# Design review: a helical minibinder for a Bacteroidia ATPase domain protein

The surface covered by this binder is mostly helical, with a few loop residues, and mixes hydrophobic side chains with charged and polar ones. It belongs to a histidine kinase/HSP90-like ATPase domain-containing protein from Bacteroidia, and the sequence may represent just one domain.

Target sequence: MATHHNITLSGQDSMHKLERFAEEVSNYYHLDDTYFSNVIMCLDALKSFCEQGYQGEEWLIEIDVFSERKGLVFSVKDEGGVLSPSMVPEQVTPELLDQEAGELLFTLGSLSDVMEGNEENGTVELIFSTHSMHRELSLKRAALLNEYFHQGVEVRSN

The binder has 91 residues and reaches the target with three helices.

Starting sequence: MSEEEEEDLEILKELLEALEKVGEKLEEAKEKGSPSSKEIKEFVAFIANVEKVGFNPEDEEAKELADEVRDKAKELKREALDLFIEARRRR

Here is the predicted structure of the unmutated complex.
């Protein structure tokens, strides 16, 4: 039976709330230290995106956390619609950084193992697998990261 | 060592070099004392993708390098997260 955790984020929440929630989830699901960092950064990215997207208006997002066969699922819902499932790209590539919401989507897609839009539920779903990535997928990601890093690490002017 | 493992070894060397360059930029950010939140997030996103590369070679040289890449990525991600949390607590 799936176990369930929930957090509601708003513009008033501090980093301490995000850290506490990440600790709670990590302890309950026995997550590796690596996933703790990923969870915190994903939560902060969501908060930061909503802070910018709502431009000072009040906002709330709900995040439900539960275990499934595919991994630990973070189901994110923004009733106001600034974050929506239709924004999720088919692939997470550095080209996202040139698009609206690209910093968010690159961060979420890079730190989770799977990022999906669920139009039926109106959610963006992040999945953190407890398994190593498939070798072929790992090689593909390594090649994309090498291309991204070379573009982002330019010759120093010094 | 097989042909496939030779390719893995070369990719691992490239990833380690890339991680070392990111480490240099993190060190520069630490010395400045005020790294941007966006910059740190980009470093962490890159490091996390490298960390997800799941090389499991049988050759000892490749195995040691794979462990080195994994350990370096973990170290750098912890350093970047510490900078991120510290920067946000100061605001």
């Amino acid at each position: 039976m799936a176990t369930h955790h929930n957090i509601t984020l708003s513009g008033q929440d501090s980093m301490h709330k995000l850290e506490r929630f990440a600790e709670e989830v990590s302890n309950y699901y026995h997550l590796d230290d690596t996933y703790f960092s990923n969870v915190i950064m994903c939560l902060d990215a969501l908060k930061s995106f909503c802070e910018q997207g709502y431009q000072g208006e009040e906002w709330l997002i709900e995040i439900d956390v539960f275990s499934e066969r595919k991994g630990l699922v973070f189901s994110v819902k923004d009733e106001g619609g600034v974050l929506s499932p239709s924004m999720v790209p088919e692939q997470v590539t550095p080209e996202l950084l040139d698009q609206e919401a690209g910093e968010l989507l690159f961060t979420l897609g890079s730190l989770s193992d799977v990022m999906e839009g669920n139009e039926e539920n109106g959610t963006v779903e992040l999945i953190f697998s407890t398994h190593s990535m498939h070798r072929e997928l790992s090689l593909k990601r390594a090649a994309l990261l090498n291309e991204y890093f070379h573009q982002g690490v330019e010759v120093r002017s010094n | 060592m097989s042909e496939e493992e030779e390719e893995d070894l070369e990719i691992l060397k490239e990833l380690l070099e890339a991680l070392e360059k990111v480490g240099e930029k993190l060190e520069e950010a630490k010395e400045k004392g005020s790294p941007s939140s966006k910059e740190i997030k980009e470093f962490v996103a890159f490091i996390a993708n490298v960390e997800k590369v799941g090389f499991n070679p049988e050759d000892e040289e490749a195995k040691e390098l794979a462990d080195e890449v994994r350990d370096k990525a973990k170290e750098l991600k912890r350093e970047a997260l510490d900078l991120f949390i510290e920067a946000r607590r100061r605001r």

Every structure here is predicted and every outcome comes from scoring a modelled interface, with no experimental confirmation. Each variant is made from, and compared with, the baseline, meaning the best design up to that point.

## Helices 2 and 3 and their surroundings

Changing E to P at position 51 reduces predicted binding. The glutamate, in binder helix 2, rests against target T34, whereas the proline variant cannot be placed with confidence. Proline lacks a backbone amide hydrogen and may disturb the helix.

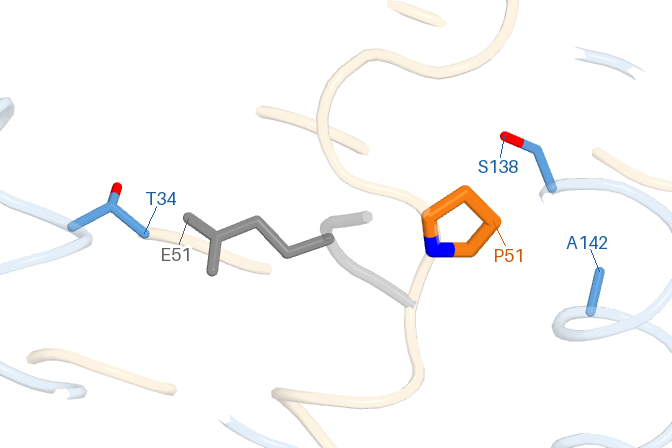
E to P at position 51 is overlaid on the earlier pose, with the old side chain gray, the new one orange, and target T34, S138 and A142 blue. Only one of the repeated predictions is pictured each time, with dashes for its possible hydrogen bonds; the text goes by what most predictions agree on, which may be fewer bonds.

K to Y at position 38, together with R to Y at position 88, is strongly disfavored by the calculation. In the baseline, binder K38 on helix 2 meets target E103, while R88 on helix 3 touches target M15 and forms a salt bridge with D44. The variant yields no reliable pose. Removing that charge pair is a plausible cause, although neither substitution is tested alone.

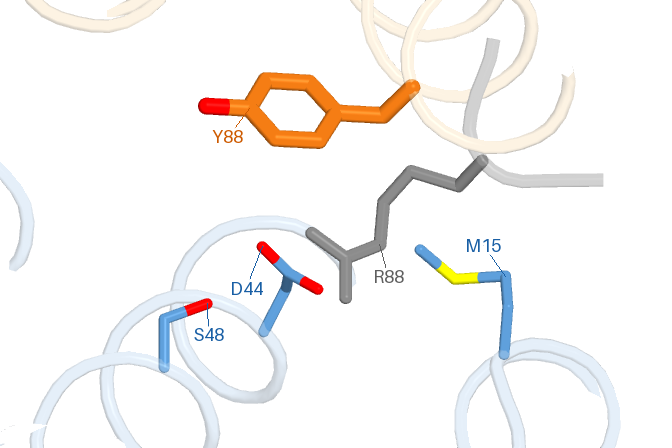
R to Y at position 88 is overlaid on the earlier pose beside target M15, D44 and S48.

With E to L at position 4 and L to A at position 81, predicted binding is unchanged. Position 4, on helix 1, has no consistent partner in either form. On helix 3, leucine lies against target S37 and M41, while alanine only grazes S37. New contacts from binder K74 to target T34 and binder I85 to target I40 may compensate.

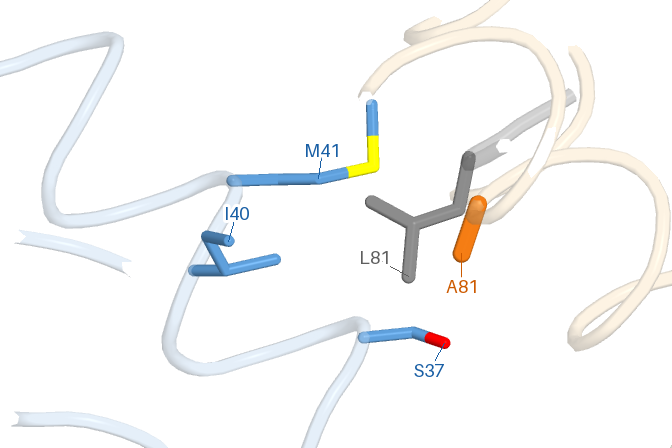
L to A at position 81 appears with target S37, I40 and M41.

A variant combining V to A at position 53 and F to W at position 84 performs about as well as the baseline in silico. Position 53, on helix 2, trades target S138 for L139. On helix 3, tryptophan keeps target M41 and D44 and adds a hydrogen bond to D44, but binder positions 84 and 88 both lose target M15. The gains and losses may cancel.

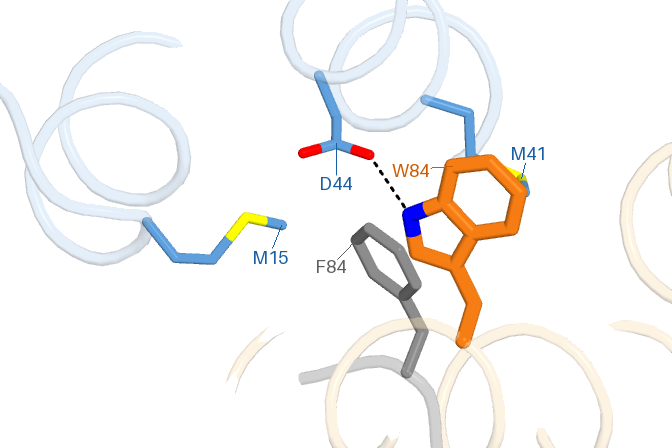
F to W at position 84 is shown with target M15, M41 and D44.

K to D at position 25 with R to K at position 88 is also level by the score. The aspartate, on helix 1, brushes target H150, where the original lysine has no stable contact. Binder K88 preserves the packing against target M15 and D44 and the salt bridge to D44, suggesting that either cation can serve.

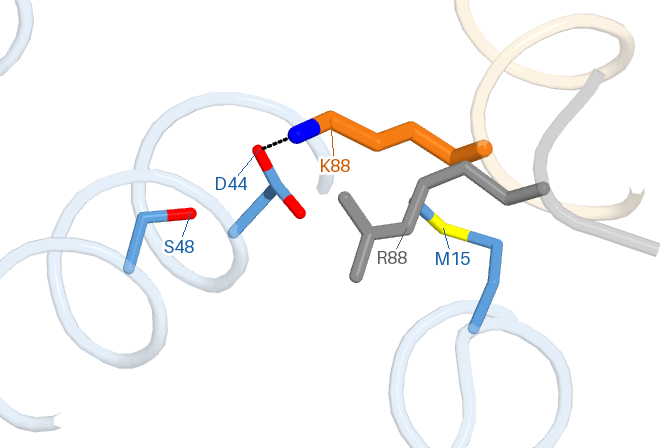
R to K at position 88 appears beside target M15, D44 and S48.

Pairing A to F at position 45 with F to Y at position 46 makes the design less likely to bind, by the model. In the baseline, these helix 2 neighbors face hydrophobic residues: binder A45 meets target F106, and F46 meets target L145 and F149. The variant's placement is uncertain, so crowding by the new ring and burial of a hydroxyl are only possible explanations.

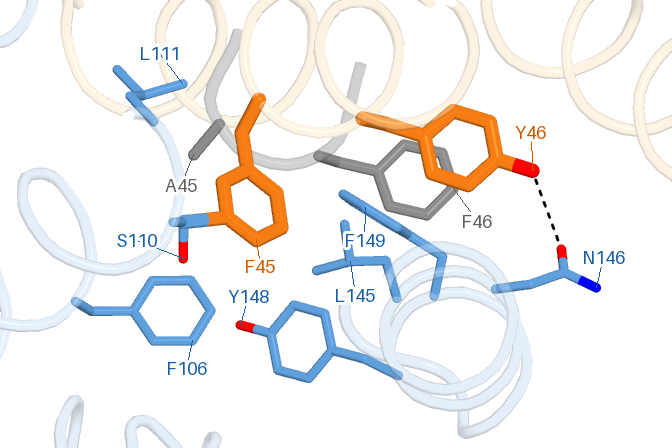
A to F at position 45 and F to Y at position 46 are shown with target residues including F106, L111, L145 and F149.

R to N at position 78 plus I to Y at position 85 leaves predicted binding about the same, and the starting design remains the baseline. Helix 3 gives up the salt bridge from R78 to target D33, along with the contacts from I85 and R89 to target E19. Binder K38 meanwhile gains target L97 and a salt bridge to D98, which may offset those losses.

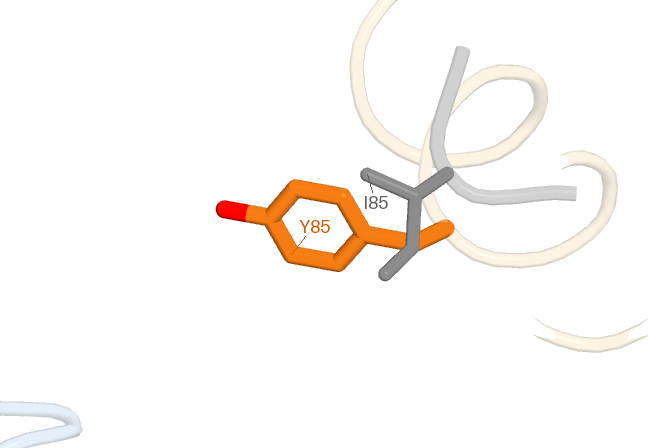
I to Y at position 85 is shown with the old binder laid onto the new pose and no target residue near enough to draw.

## Helix 2 along the target's E103 to D113 stretch

On its own, A to I at position 45 improves predicted binding and is carried forward. Alanine reaches only target F106, while isoleucine also reaches T107 and L111. The larger aliphatic group probably fills hydrophobic space that a methyl leaves open. Size alone may not suffice, given the earlier variant containing phenylalanine here. Binder R88 also gains a hydrogen bond to target S48.

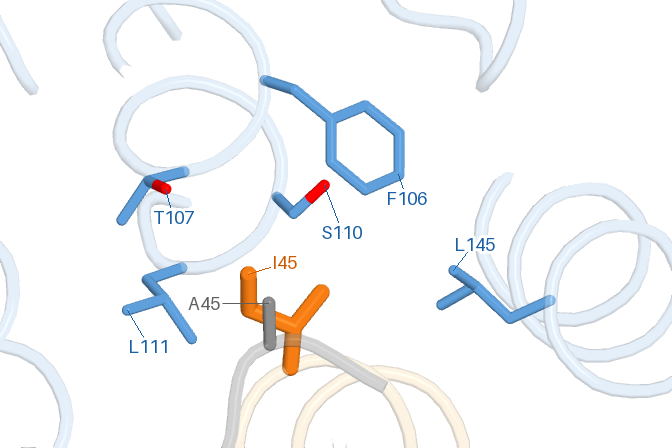
A to I at position 45 appears among target F106, T107, S110, L111 and L145.

K to R at position 41, combined with N to S at position 49, is far superior by the score, and both join the baseline. Arginine keeps the salt bridge that lysine now makes with target E103, but lies against T107 instead of M41. Serine withdraws from target R141 and only skims L145, both of which asparagine contacts.

Elsewhere, binder K52 loses its salt bridge to target D113 but also escapes a close approach to the positive charge of R141, and binder E4 and D8 settle against target R135. Reduced repulsion and added helix 1 packing could both contribute, and neither substitution can be credited separately.

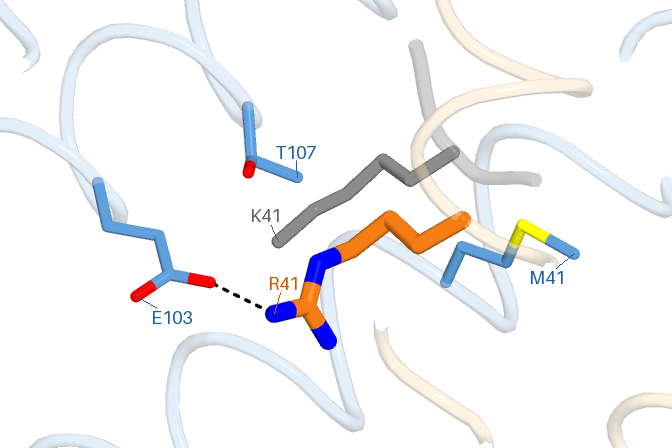
K to R at position 41 is shown with target M41, E103 and T107.

Predicted binding drops sharply with D to E at position 8 and F to P at position 46. The helix 1 glutamate retains the salt bridge to target R135. Proline replaces a ring spanning target L145, F149 and V155 with contacts to Y148 and F149, and binder K52 loses hydrogen bonds to the backbone of target G109 and S110. A proline within helix 2 seems the likelier cause, since it removes aromatic packing and may distort the helix.

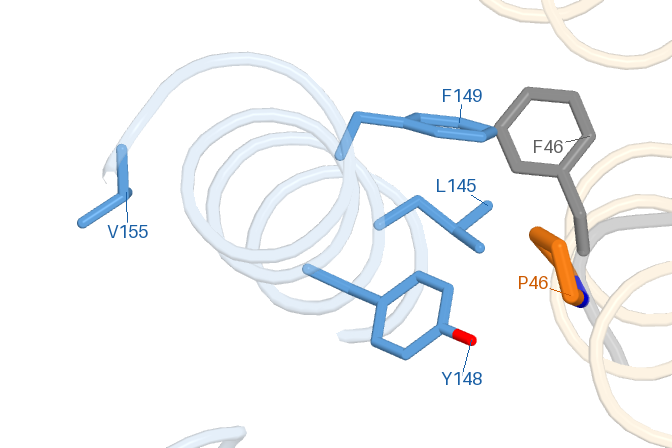
F to P at position 46 appears with target L145, Y148, F149 and V155.

The single substitution K to R at position 52 underperforms in silico. Lysine donates hydrogen bonds to the backbone of target G109, S110 and S112. Arginine bonds to S110 and L111 instead and pairs with D113, but brings its charge close to target R141. The compact ammonium group appears to suit this cluster of carbonyls better than a broad guanidinium.

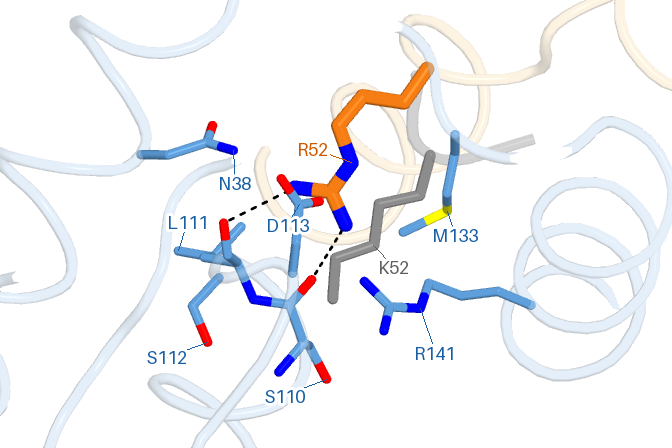
K to R at position 52 is shown with target residues including S110, L111, S112, D113 and R141.

## Helix 2 near target N38 and S138

K to Y at position 38 with V to H at position 44 is favored by the calculation and becomes the baseline. Tyrosine lies against target E103 and hydrogen bonds to it, where lysine makes only glancing contact. Histidine keeps valine's contact with target M41 and extends to S37 and N38, with a hydrogen bond to S37. Either new polar contact could explain the gain. Tolerance of binder Y38 here also points toward position 88 as the problem in the earlier double tyrosine variant, though the baselines differ.

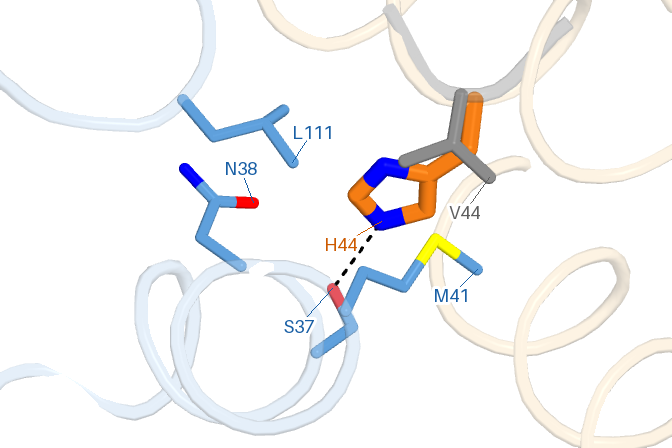
V to H at position 44 appears with target S37, N38, M41 and L111.

A variant carrying I to L at position 40 and V to T at position 53 is much less likely to bind, by the model. Neither residue at position 40 engages the target consistently. Threonine retains valine's backbone hydrogen bond to target S138 and its contacts with R141 and A142, but loses the packing on S138. Binder F46 also loses target V153. These small changes do not readily explain so large a drop.

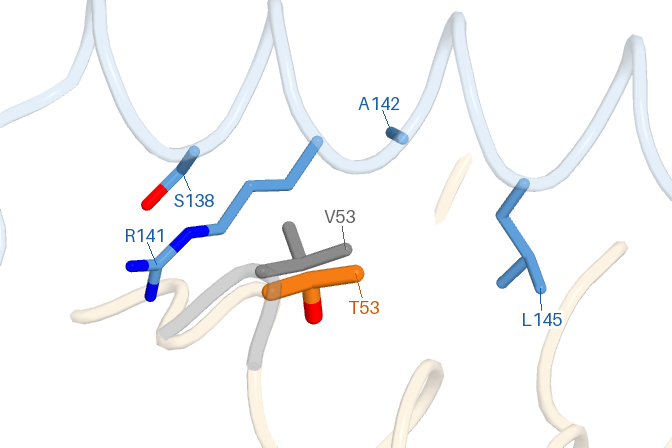
V to T at position 53 is shown with target S138, R141, A142 and L145.

E to R at position 4, again with V to T at position 53, is inferior by the score. Binder E4 forms a salt bridge with target R135, so arginine turns an attraction into a likely repulsion. Threonine now only brushes target R135, S138 and L139. Both threonine variants fall behind while the earlier alanine variant holds level, which hints that polarity at position 53 is costly, although each includes a second substitution.

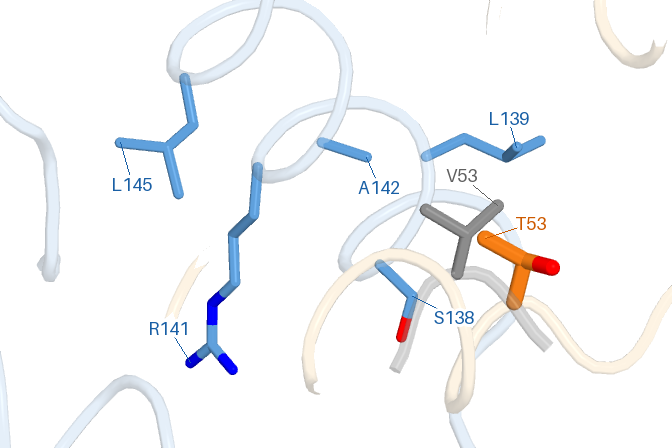
V to T at position 53 appears with target S138, L139, R141, A142 and L145.

## Helix 3 and the target's D33 to D44 stretch

The calculation strongly disfavors A to V at position 48 combined with K to H at position 77. On helix 2, alanine lightly touches target N38 and L111, while valine presses against N38. On helix 3, lysine hydrogen bonds to target T34 and N38, while histidine lies against D33, T34 and S37 and bonds to S37. The pose shifts, and binder H44 loses its own bond to S37. Added bulk and the loss of lysine's reach may each disrupt this polar network.

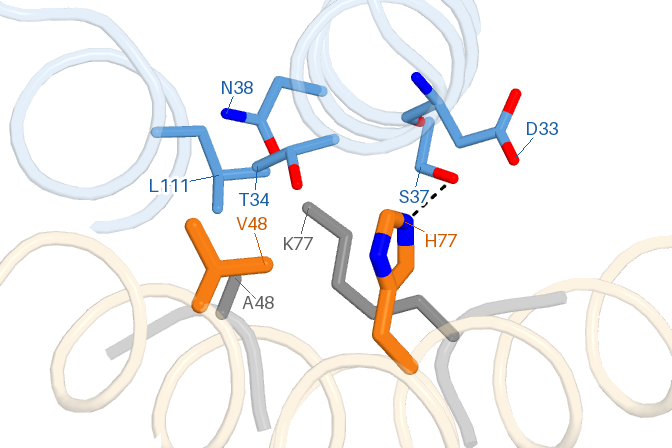
K to H at position 77 and A to V at position 48 are shown with target D33, T34, S37, N38 and L111.

F to Y at position 84 makes no clear difference to predicted binding and is not retained. Like tryptophan earlier, tyrosine keeps target M41 and D44, gains a hydrogen bond to D44 and loses M15. The site seems to accept several aromatic side chains, with no net reward for the polar group.

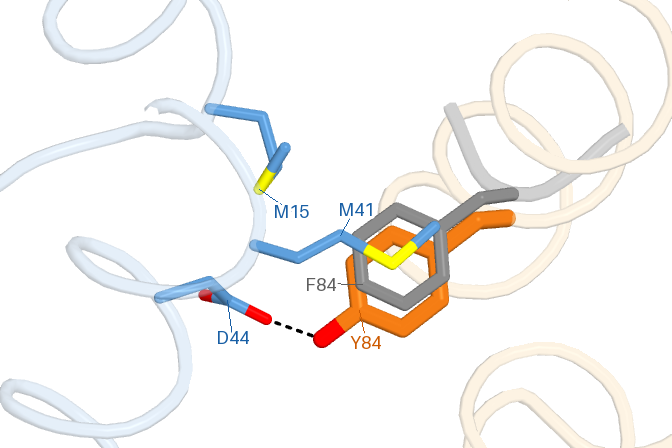
F to Y at position 84 appears beside target M15, M41 and D44.

L to T at position 81 with I to T at position 85 underperforms by a wide margin in silico. Leucine covers target F36, S37 and I40, while threonine keeps only S37. Position 85 still meets target E19, but binder K77 loses a hydrogen bond to target T34. Alanine at 81 and tyrosine at 85 are tolerated in earlier variants, so lost packing is an incomplete explanation. Two polar, beta-branched residues a turn apart may also weaken helix 3.

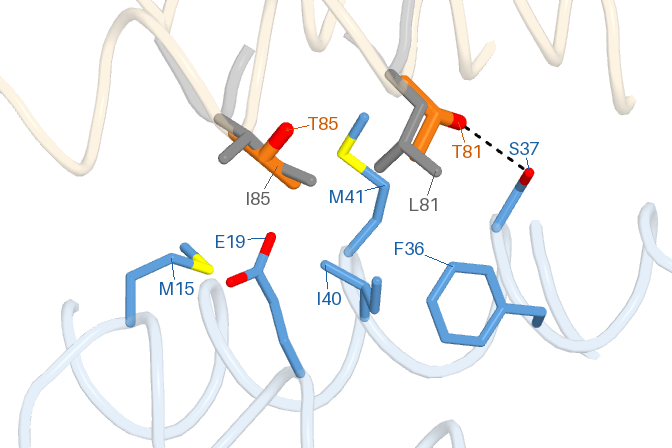
L to T at position 81 and I to T at position 85 are shown with target M15, E19, F36, S37, I40 and M41.

## The interface as a whole

The best design carries K to Y at position 38, K to R at 41, V to H at 44, A to I at 45 and N to S at 49, all on helix 2. Its interface is confidently modelled, and its predicted binding is greatly improved over the start.

Final sequence: MSEEEEEDLEILKELLEALEKVGEKLEEAKEKGSPSSYEIREFHIFIASVEKVGFNPEDEEAKELADEVRDKAKELKREALDLFIEARRRR

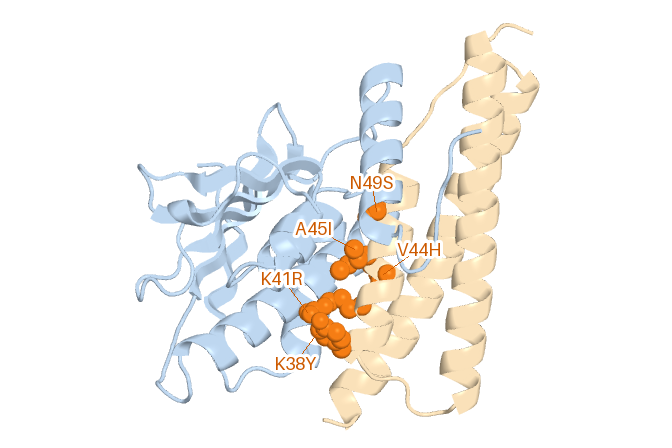
The whole final complex has the target in pale blue, the binder in pale orange and the side chains that differ from the start as orange spheres.

The predictions favor a hydrophobic center on binder helix 2, with isoleucine at 45 against target T107 and L111, phenylalanine at 46 against L145 and F149, and a small nonpolar residue at 53. Around it they favor well-placed hydrogen bonds: binder K52 to the target backbone at G109, S110 and S112, H44 to target S37, Y38 to target E103, and K77 to target T34 and N38. Binder Y38 and H44 are supported only as a pair. So are R41 and S49, neither of which shows a steady contact in the final model.

On the other helices, the predictions favor keeping acidic residues at binder positions 4, 7 and 8 opposite target R135, a nonpolar residue at 81, an aromatic ring at 84 and a positive charge at 88 near target D44. They argue against proline in helix 2 and arginine at 52. Less certainly, because the evidence comes from paired substitutions, they also argue against threonine at 53 or at both 81 and 85, a positive charge at 4, added bulk at 48, histidine at 77, tyrosine at 88, and phenylalanine at 45 alongside tyrosine at 46.